Reshaping a minibinder against a Flavobacteriales DinB superfamily protein

The binder covered a patch of this DinB superfamily protein made of several loops and the helices beside them, a surface mixing charged side chains, exposed backbone and a few hydrophobic groups. The binder itself was a helical protein of 93 residues. Every structure and binding effect described here was a computational prediction, with nothing measured.

Target sequence: MRKSAIQPMPELYGRYIDLVEDLTLNVALDKHFANIQNLNLESLEELGNLTYKPGKWTVKEVLQHLIDWERVFVYRAVVFARKEGTIPSGHDENIMATNSKANSKSVNEIIEDFIVVRSCTSSLFRGYDEEDLMTVGQNWNMEMSVLSVGFTIVGHQIHHFNMIQERYLPLLGIDATLIK

Starting binder: SPSPKDKFANFLIFILIDDDGGKPSLRRHKRKLIDLGNRGGSAAALIALYREMEADPDFRARIEKVLSGAEAERLRQLYDEALEEARREARRR

In silico complex, binder last:
């Protein structure tokens, strides 16, 4: 199913979904999985714990935030697809990032985790038929289809990768690219 | 279908998402919105919280930074719908 088939469009996550190409979900997941696999490890390691303003996350915290929220989104997709009836709670991403201990890891460790988590995500969504993908659940106070959860995962990655490229990589003082 | 209160709450959280940390006062507003949504708070409670947020200069600066004119009009529409929901709640008492 393509992005253009999403109904309803979730208010909160529509900004992320809009960043994704109008592809089928599985094609979008595969394309952006390749972008995780091709992350420029050298540039990210050179950034270290630099950030572009006081109080902003490090690149490690940004990447770990993506990993953590992908797991939260996958949990929600499973609950919705199985029509179990649980309404997942909202979560404070800043408390999660503060307690993530991302800065105690190497960039390589974080990217390896991201590859594993995305592989599991892609496997999950490949197992859903069109009825599963069209299933709408209540995500704390917002309706979301399983399809829209999948595109939110991809769009969330695109958003943060764009932010790293635009805000973090210029700190190196060279014309570095995030994706090799 | 989400209620007017829920649509308004979601849009406020969307304004406050700072994917890289953000200011402490904005983080506190977002946490209060999340907590309100998690416990199923009333439209009246949401309106009261929004009025507290609107009094915060950091929140007003955030709106100017992130919203287009069309999105600012959307915010007003969502507020009006949530306020009408709160008025219906009050009339049932």
């Amino acid at each position: 199913m393509r992005k253009s088939a999403i109904q309803p469009m979730p208010e909160l996550y529509g900004r992320y979904i809009d960043l994704v190409e109008d592809l089928t979900l599985n094609v979008a997941l595969d394309k952006h999985f390749a972008n995780i696999q091709n992350l420029n490890l050298e540039s990210l390691e050179e950034l270290g714990n630099l950030t572009y303003k006081p109080g902003k996350w490090t690149v490690k915290e940004v990447l770990q935030h993506l990993i953590d929220w992908e797991r939260v989104f996958v949990y929600r997709a499973v609950v919705f697809a199985r029509k179990e009836g649980t309404i997942p709670s909202g979560h404070d991403e800043n408390i999660m990032a503060t307690n993530s201990k991302a800065n105690s890891k190497s960039v390589n460790e974080i990217i390896e985790d991201f590859i594993v988590v995305r592989s599991c995500t892609s496997s999950l969504f490949r197992g859903y038929d069109e009825e599963d993908l069209m299933t709408v659940g209540q995500n704390w106070n917002m309706e979301m289809s399983v399809l829209s959860v999948g595109f939110t995962i991809v769009g969330h990655q695109i958003h943060h990768f764009n932010m790293i490229q635009e805000r973090y990589l210029p700190l190196l003082g060279i014309d570095a690219t995030l994706i090799k | 279908s989400p209620s007017p209160k829920d649509k308004f709450a979601n849009f406020l959280i969307f304004i406050l998402i700072d994917d890289d940390g953000g200011k402490p006062s904005l983080r506190r507003h977002k946490r209060k919105l999340i907590d309100l949504g998690n416990r199923g708070g009333s439209a009246a409670a949401l309106i009261a919280l929004y009025r507290e947020m609107e009094a915060d200069p950091d929140f007003r600066a955030r709106i100017e930074k992130v919203l287009s004119g069309a999105e600012a009009e959307r915010l007003r529409q969502l507020y009006d719908e949530a306020l009408e929901e709160a008025r219906r709640e009050a009339r049932r008492r």

In the starting model, the binder's first helix lay against the target's Leu12, Arg15, Trp140 and Asn141. The following loop reached toward the target's Lys56, Trp57 and His159, and the second helix ran along target residues Ser89 to Ile95. Each step made one or two replacements in the current lead, the best binder up to that point, and was compared with it.

The first step was L33V, in the binder's second helix, where Leu33 only grazed the target's Trp140. Computed binding went down, and no reliable bound arrangement emerged. So marginal a contact did not explain the result, although valine's lower preference for helices might have contributed.

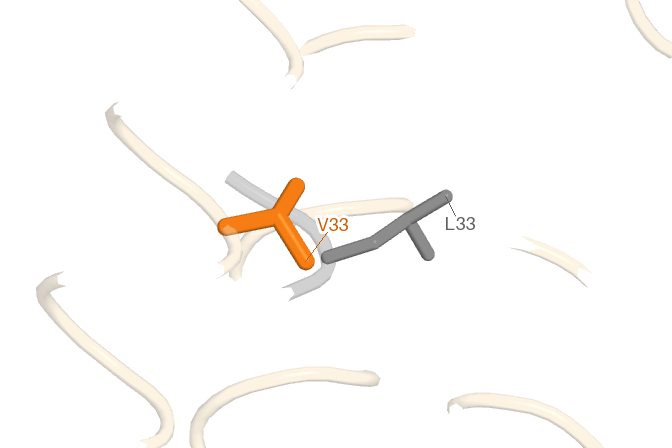
L33V, with no target residue near enough to draw; close-ups show old side chains in gray, new ones in orange and target residues in blue. In every panel, a dashed line is a polar contact in that particular model; a bond that most other predictions lack is treated as absent in the text.

Next came D20G in the binder's loop. Asp20 had hydrogen-bonded to the target's Tyr52, formed a salt bridge with Lys56, rested against Met163 and made a backbone hydrogen bond with Trp57. Predicted affinity rose sharply, and this became the current lead. Gly20 itself hardly contacted the target, but its neighbors gained: Asp19 formed a salt bridge with the target's Arg167, and Asp18 and Gly21 made backbone hydrogen bonds to the target's Lys56 and Asn94. Glycine allows backbone angles that other residues resist, which probably let the whole loop settle better.

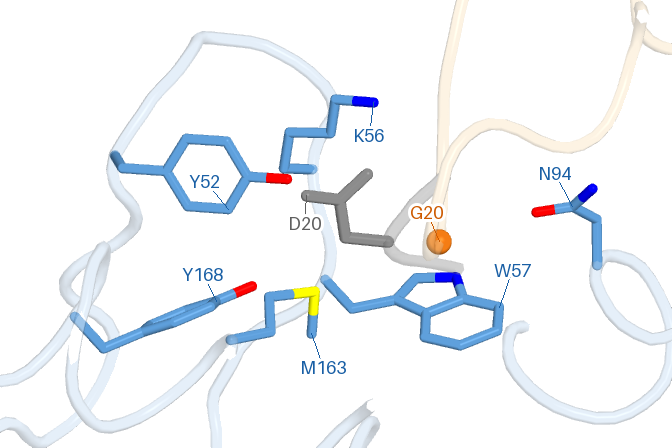
D20G beside the target's Tyr52, Lys56, Trp57, Asn94 and Met163.

D6Q changed a first-helix aspartate that had rested against the target's Asn141. The variant was predicted to bind better and was carried forward. Gln6 merely brushed the target's Gln138 and Asn141, while in the distant binder loop Asp18 gained a hydrogen bond to the target's Asn94 and Gly20 a backbone bond with Trp57. Glutamine suits a helix better than aspartate, so the benefit may have been indirect.

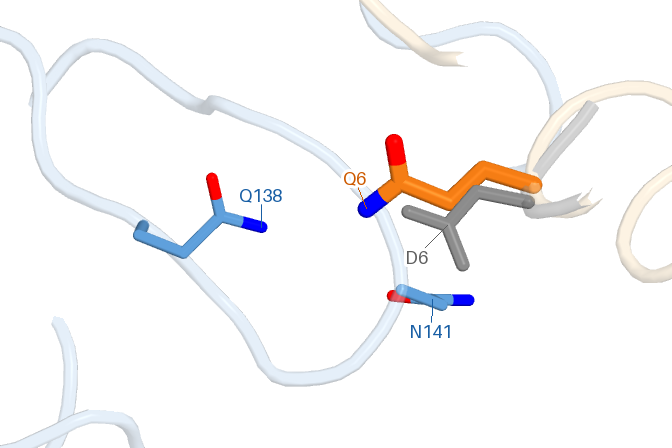
D6Q near the target's Gln138 and Asn141.

K7R/D19Q paired a first-helix replacement with one in the loop. Lys7 had scarcely reached the target's Glu11, while Asp19 had engaged the target's His159, Met163 and Arg167. The pair was predicted to destabilize the complex greatly. Arg7 lay against Glu11, and Gln19 contacted the target's Trp57 and Met163, but the His159 hydrogen bond and Arg167 salt bridge were gone. Losing the acid was a plausible cause, though it was never tested alone.

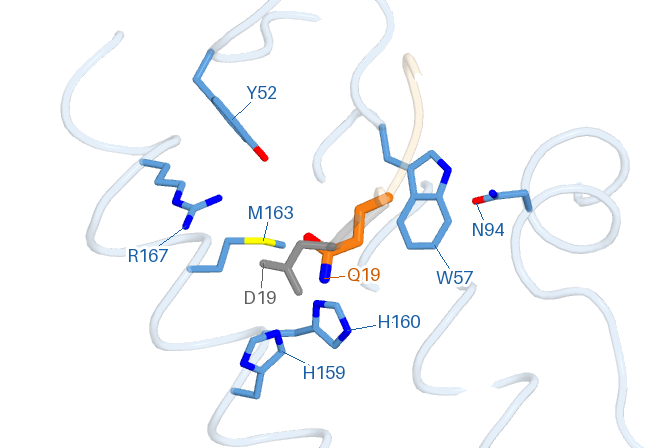
D19Q among the target's Trp57, His159, Met163 and Arg167.

G20D put aspartate back where the binder's glycine had a backbone hydrogen bond with the target's Trp57. Computed binding dropped steeply. Asp20 made only glancing contact with the target's Lys56, and the binder's Asp18 lost its hydrogen bonds to Lys56 and Asn94. This supported the idea that the loop fitted best with no side chain here.

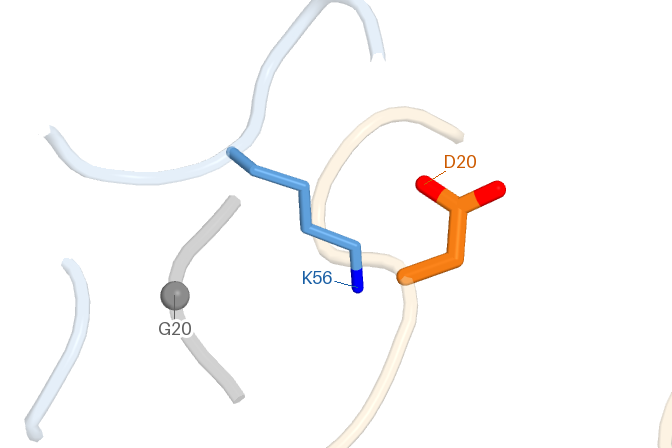
G20D by the target's Lys56, with the old binder laid onto the new pose.

In I13L/I17T, the first-helix Ile13 had sat against the target's Leu12 and Trp140, and the loop's Ile17 against Arg15. Predicted affinity was essentially unchanged, so the current lead stayed. Leu13 kept the Trp140 contact and Thr17 still lay on Arg15, suggesting some tolerance at both positions. The binder's Asp18 traded its hydrogen bonds for a salt bridge with the target's Lys56, at no evident net cost.

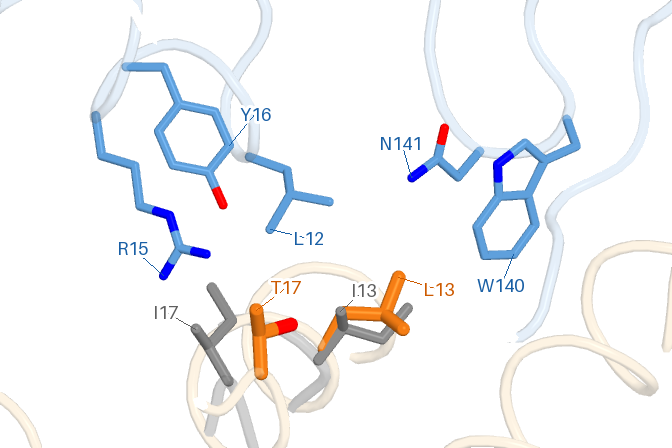
I13L/I17T with the target's Leu12, Arg15 and Trp140.

D18H replaced the loop aspartate that hydrogen-bonded to the target's Lys56 and Asn94 while sitting near the similarly charged Glu93. This binder was predicted to bind much more weakly. His18 made only faint contacts, and the binder's Gly20 and Gly21 lost their backbone bonds to the target. Any relief of charge repulsion was apparently outweighed by a poorer fit of the ring in the loop.

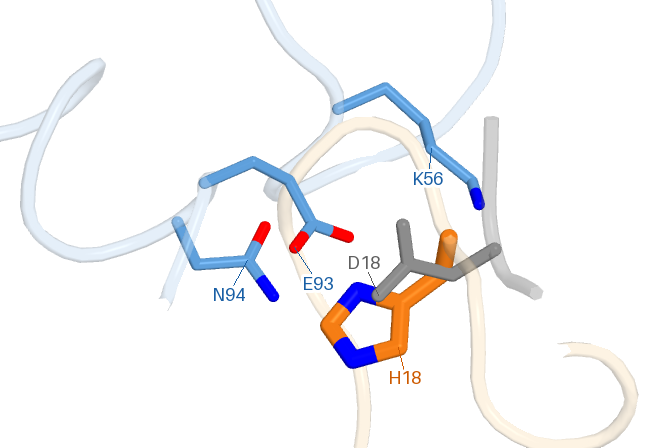
D18H near the target's Lys56, Glu93 and Asn94.

The step after that, N38V, concerned the second helix, where Asn38 lay against the target's Ser89 and hydrogen-bonded to the backbone of Gly90. Predicted affinity fell a long way, and the binder could not be placed with confidence. Valine has no side-chain group able to make that hydrogen bond, a likely reason.

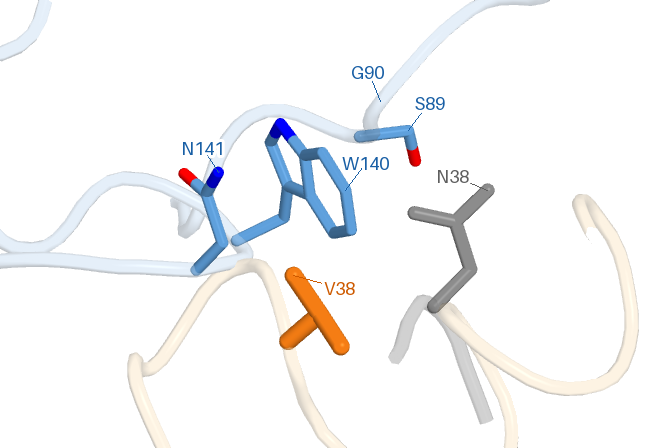
N38V laid onto the earlier pose, near the target's Ser89 and Gly90.

N38D gave the same asparagine, the partner of the target's Ser89 and Gly90, a charged replacement of nearly identical shape. It was predicted to bind far worse, again without a dependable pose. Aspartate can accept hydrogen bonds but lacks asparagine's amide donor. Together, the two variants suggested that the target's backbone needed a donor here.

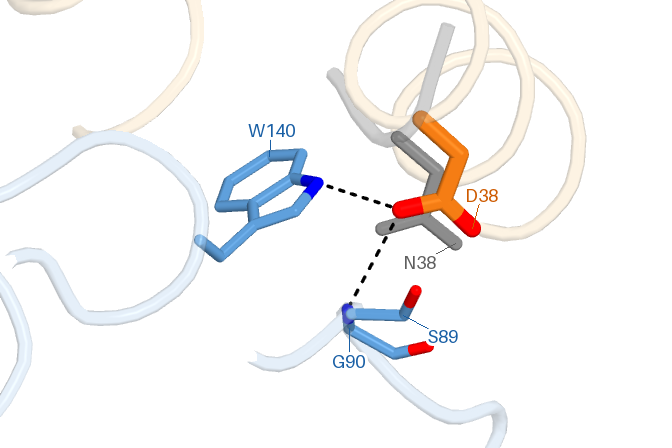
N38D beside the target's Ser89, Gly90 and Trp140.

G21Q added a side chain to a loop glycine whose backbone bonded to the target's Asn94. Computed binding went down heavily. Gln21 found the target's Tyr52, Lys56 and Met163, but the binder shifted, and its Asp19 lost the salt bridge to the target's Arg167. Making room for the glutamine seemed to cost more than its new contacts returned.

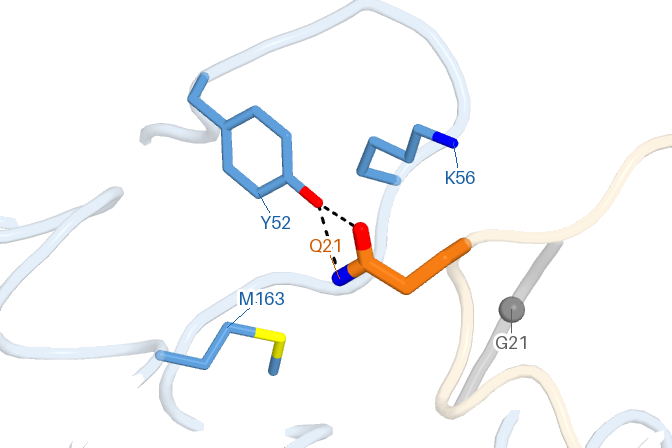
G21Q with the target's Tyr52, Lys56 and Met163, the old binder laid onto the new pose.

D18Q/R31Q neutralized two binder charges. Asp18 had bonded to the target's Lys56 and Asn94, and the second-helix Arg31 had formed a salt bridge with the target's Asp92 and touched Ile95. The combination was predicted to destabilize the complex. Gln18 kept the backbone bond to Lys56 but not the bond to Asn94, and Gln31 touched Asp92 without a salt bridge. Either loss could have been responsible.

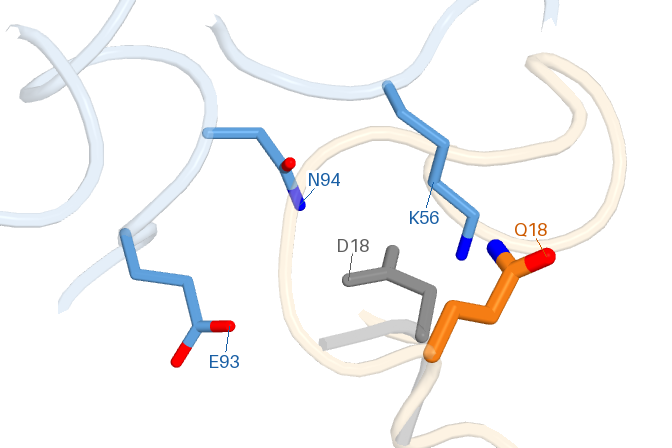
D18Q next to the target's Lys56, Glu93 and Asn94.

G20D/K30A altered the loop glycine bonded to the target's Trp57 and a second-helix lysine that formed a salt bridge with the target's Glu93. Predicted affinity fell sharply, leaving no trustworthy model of the complex. G20D had been very costly by itself, so this step said little about Lys30.

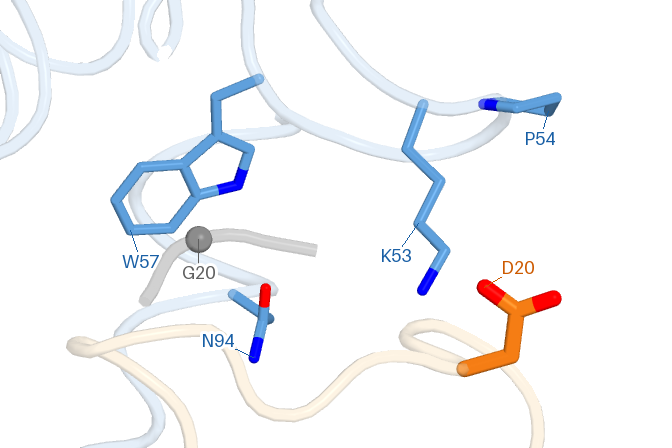
G20D laid onto the earlier pose, near the target's Lys53, Pro54, Trp57 and Asn94.

I13L/F14Y changed neighbors in the first helix: Ile13, against the target's Leu12 and Trp140, and Phe14, against its Arg15. The variant was predicted to bind more tightly and became the current lead. Leu13 kept both hydrophobic contacts, whereas Tyr14 only skimmed Leu12. The contacts offered no clear explanation, and neither replacement was tried alone, so the credit belonged to the pair.

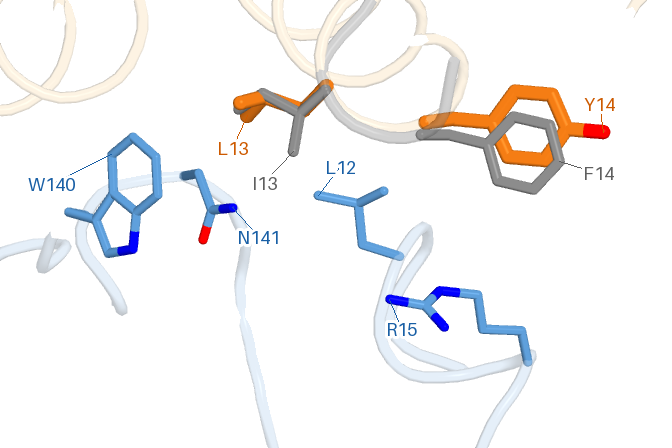
I13L/F14Y facing the target's Leu12, Arg15, Trp140 and Asn141.

R27Q shortened and neutralized a second-helix arginine lying against the target's Asn94. Computed binding went down. Gln27 still touched Asn94, but the binder's Ile17 moved from the target's Arg15 to Leu12, and Asp18 swapped its backbone bond to the target's Lys56 for a salt bridge. The arginine may have helped position the acidic binder loop.

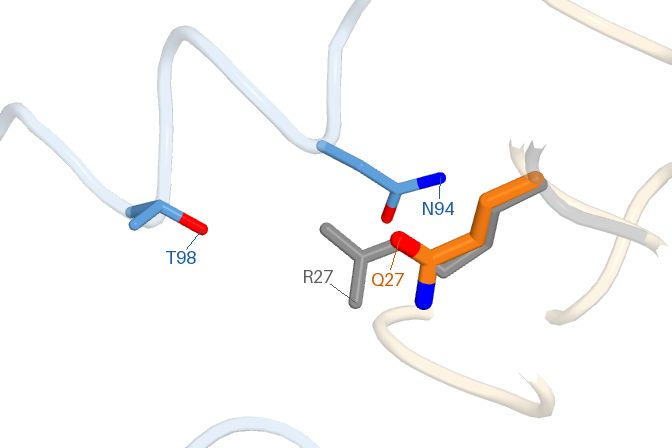
R27Q by the target's Asn94 and Thr98.

R27Q/L33V combined two second-helix replacements, at the arginine on the target's Asn94 and the leucine at the fringe of Trp140. This too was predicted to bind worse than the current lead. Gln27 and Val33 kept those contacts, and the loop rearranged much as with R27Q alone, which could have accounted for the decline. Valine evidently did not always prevent a defined pose.

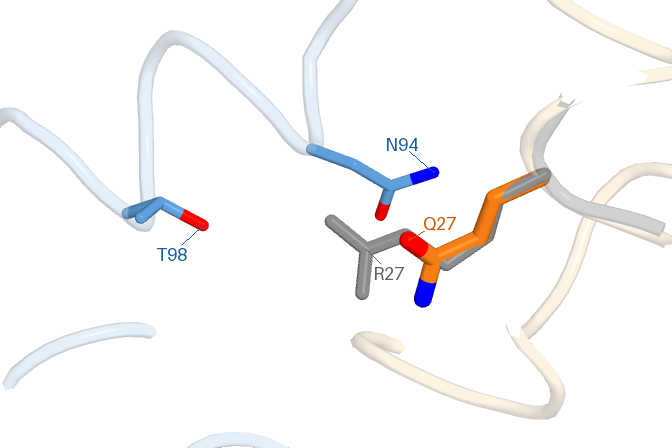
R27Q, from the double replacement, with the target's Asn94 and Thr98.

G22S placed a small side chain on the loop glycine that shared a backbone hydrogen bond with the target's Gly55. It was predicted to destabilize the complex severely. Ser22 lost that bond, and the binder's Asp18 and Gly21 both lost theirs to the target's Asn94. Even serine seemed incompatible with the loop's preferred shape.

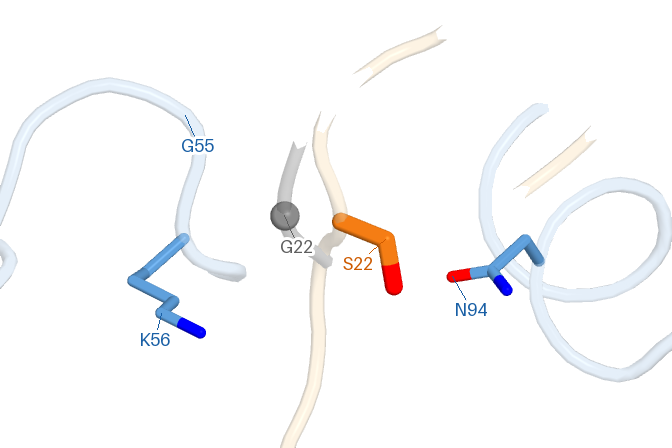
G22S near the target's Gly55, Lys56 and Asn94.

L13I/I34A involved both of the binder's contacting helices. Leu13 had rested on the target's Leu12 and Trp140, and Ile34 on Gly90, His91 and Trp140. Predicted affinity dropped greatly, and the binder's placement became uncertain. Earlier leads had docked with Ile13, so suspicion fell on the hydrophobic bulk removed at position 34, though that was not isolated.

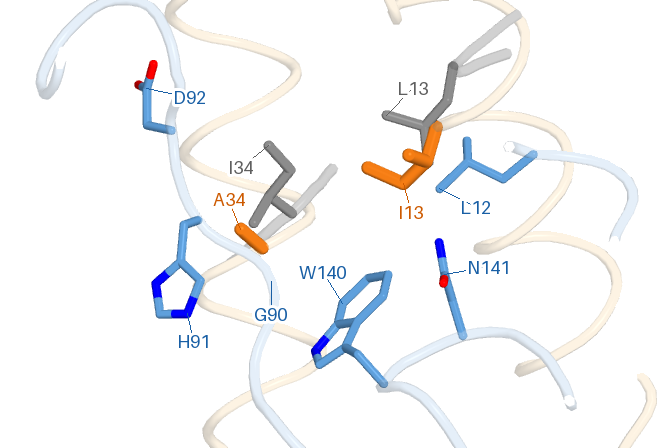
L13I/I34A with the target's Leu12, Gly90, His91 and Trp140.

R27F substituted an aromatic ring for the arginine against the target's Asn94. The binder was predicted to bind more weakly. Phe27 still contacted Asn94, but the binder's Asp18 and Gly21 lost their hydrogen bonds to it. As with glutamine, touching Asn94 was not enough, hinting that arginine's charge or reach mattered.

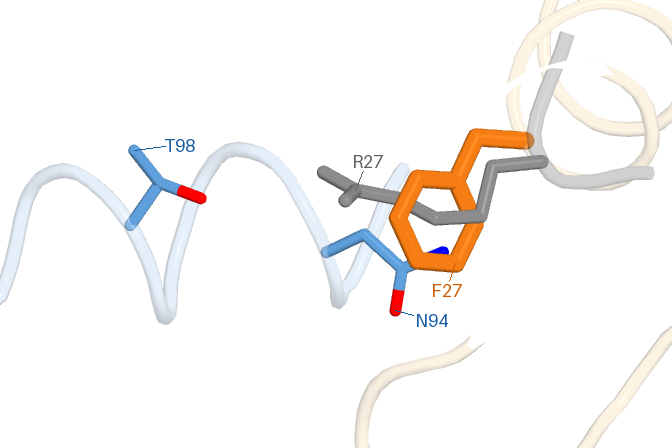
R27F against the target's Asn94 and Thr98.

The best design overall carried D6Q/I13L/F14Y/D20G. It was predicted to bind far better than the starting binder, with a confidently modelled interface.

Final binder: SPSPKQKFANFLLYILIDDGGGKPSLRRHKRKLIDLGNRGGSAAALIALYREMEADPDFRARIEKVLSGAEAERLRQLYDEALEEARREARRR

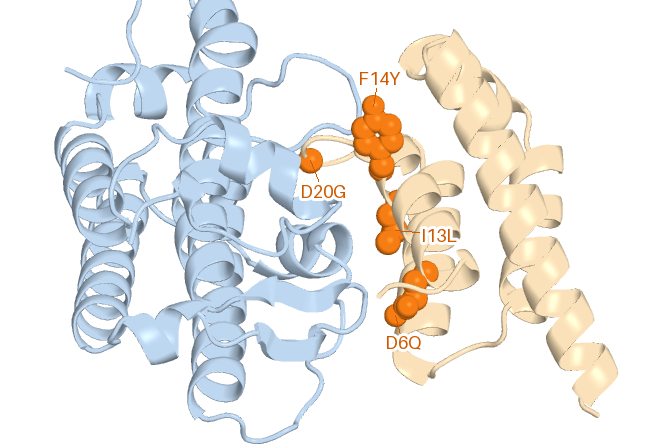
The final complex, with the target pale blue, the binder pale orange and side chains that differ from the start as orange spheres.

For this target, the predictions favored a binder loop with aspartates at 18 and 19 followed by glycines at 20, 21 and 22. The acids reached the target's Asn94, His159 and Arg167, while the glycines made backbone hydrogen bonds with its Trp57, Asn94 and Gly55. Every side chain tried at those glycines lowered computed binding greatly, even one that added contacts.

On the second helix, the predictions favored asparagine at 38 for the target's Gly90 backbone, arginine at 27 and leucine at 33. Less directly, they supported hydrophobic bulk at 34 by the target's Trp140 and basic residues at 30 and 31 facing its Glu93 and Asp92. On the first helix they preferred glutamine at 6 and the Leu13/Tyr14 pair by the target's Leu12 and Trp140. The main things to avoid were crowding the loop, replacing its acids and removing the hydrogen-bond donor at 38.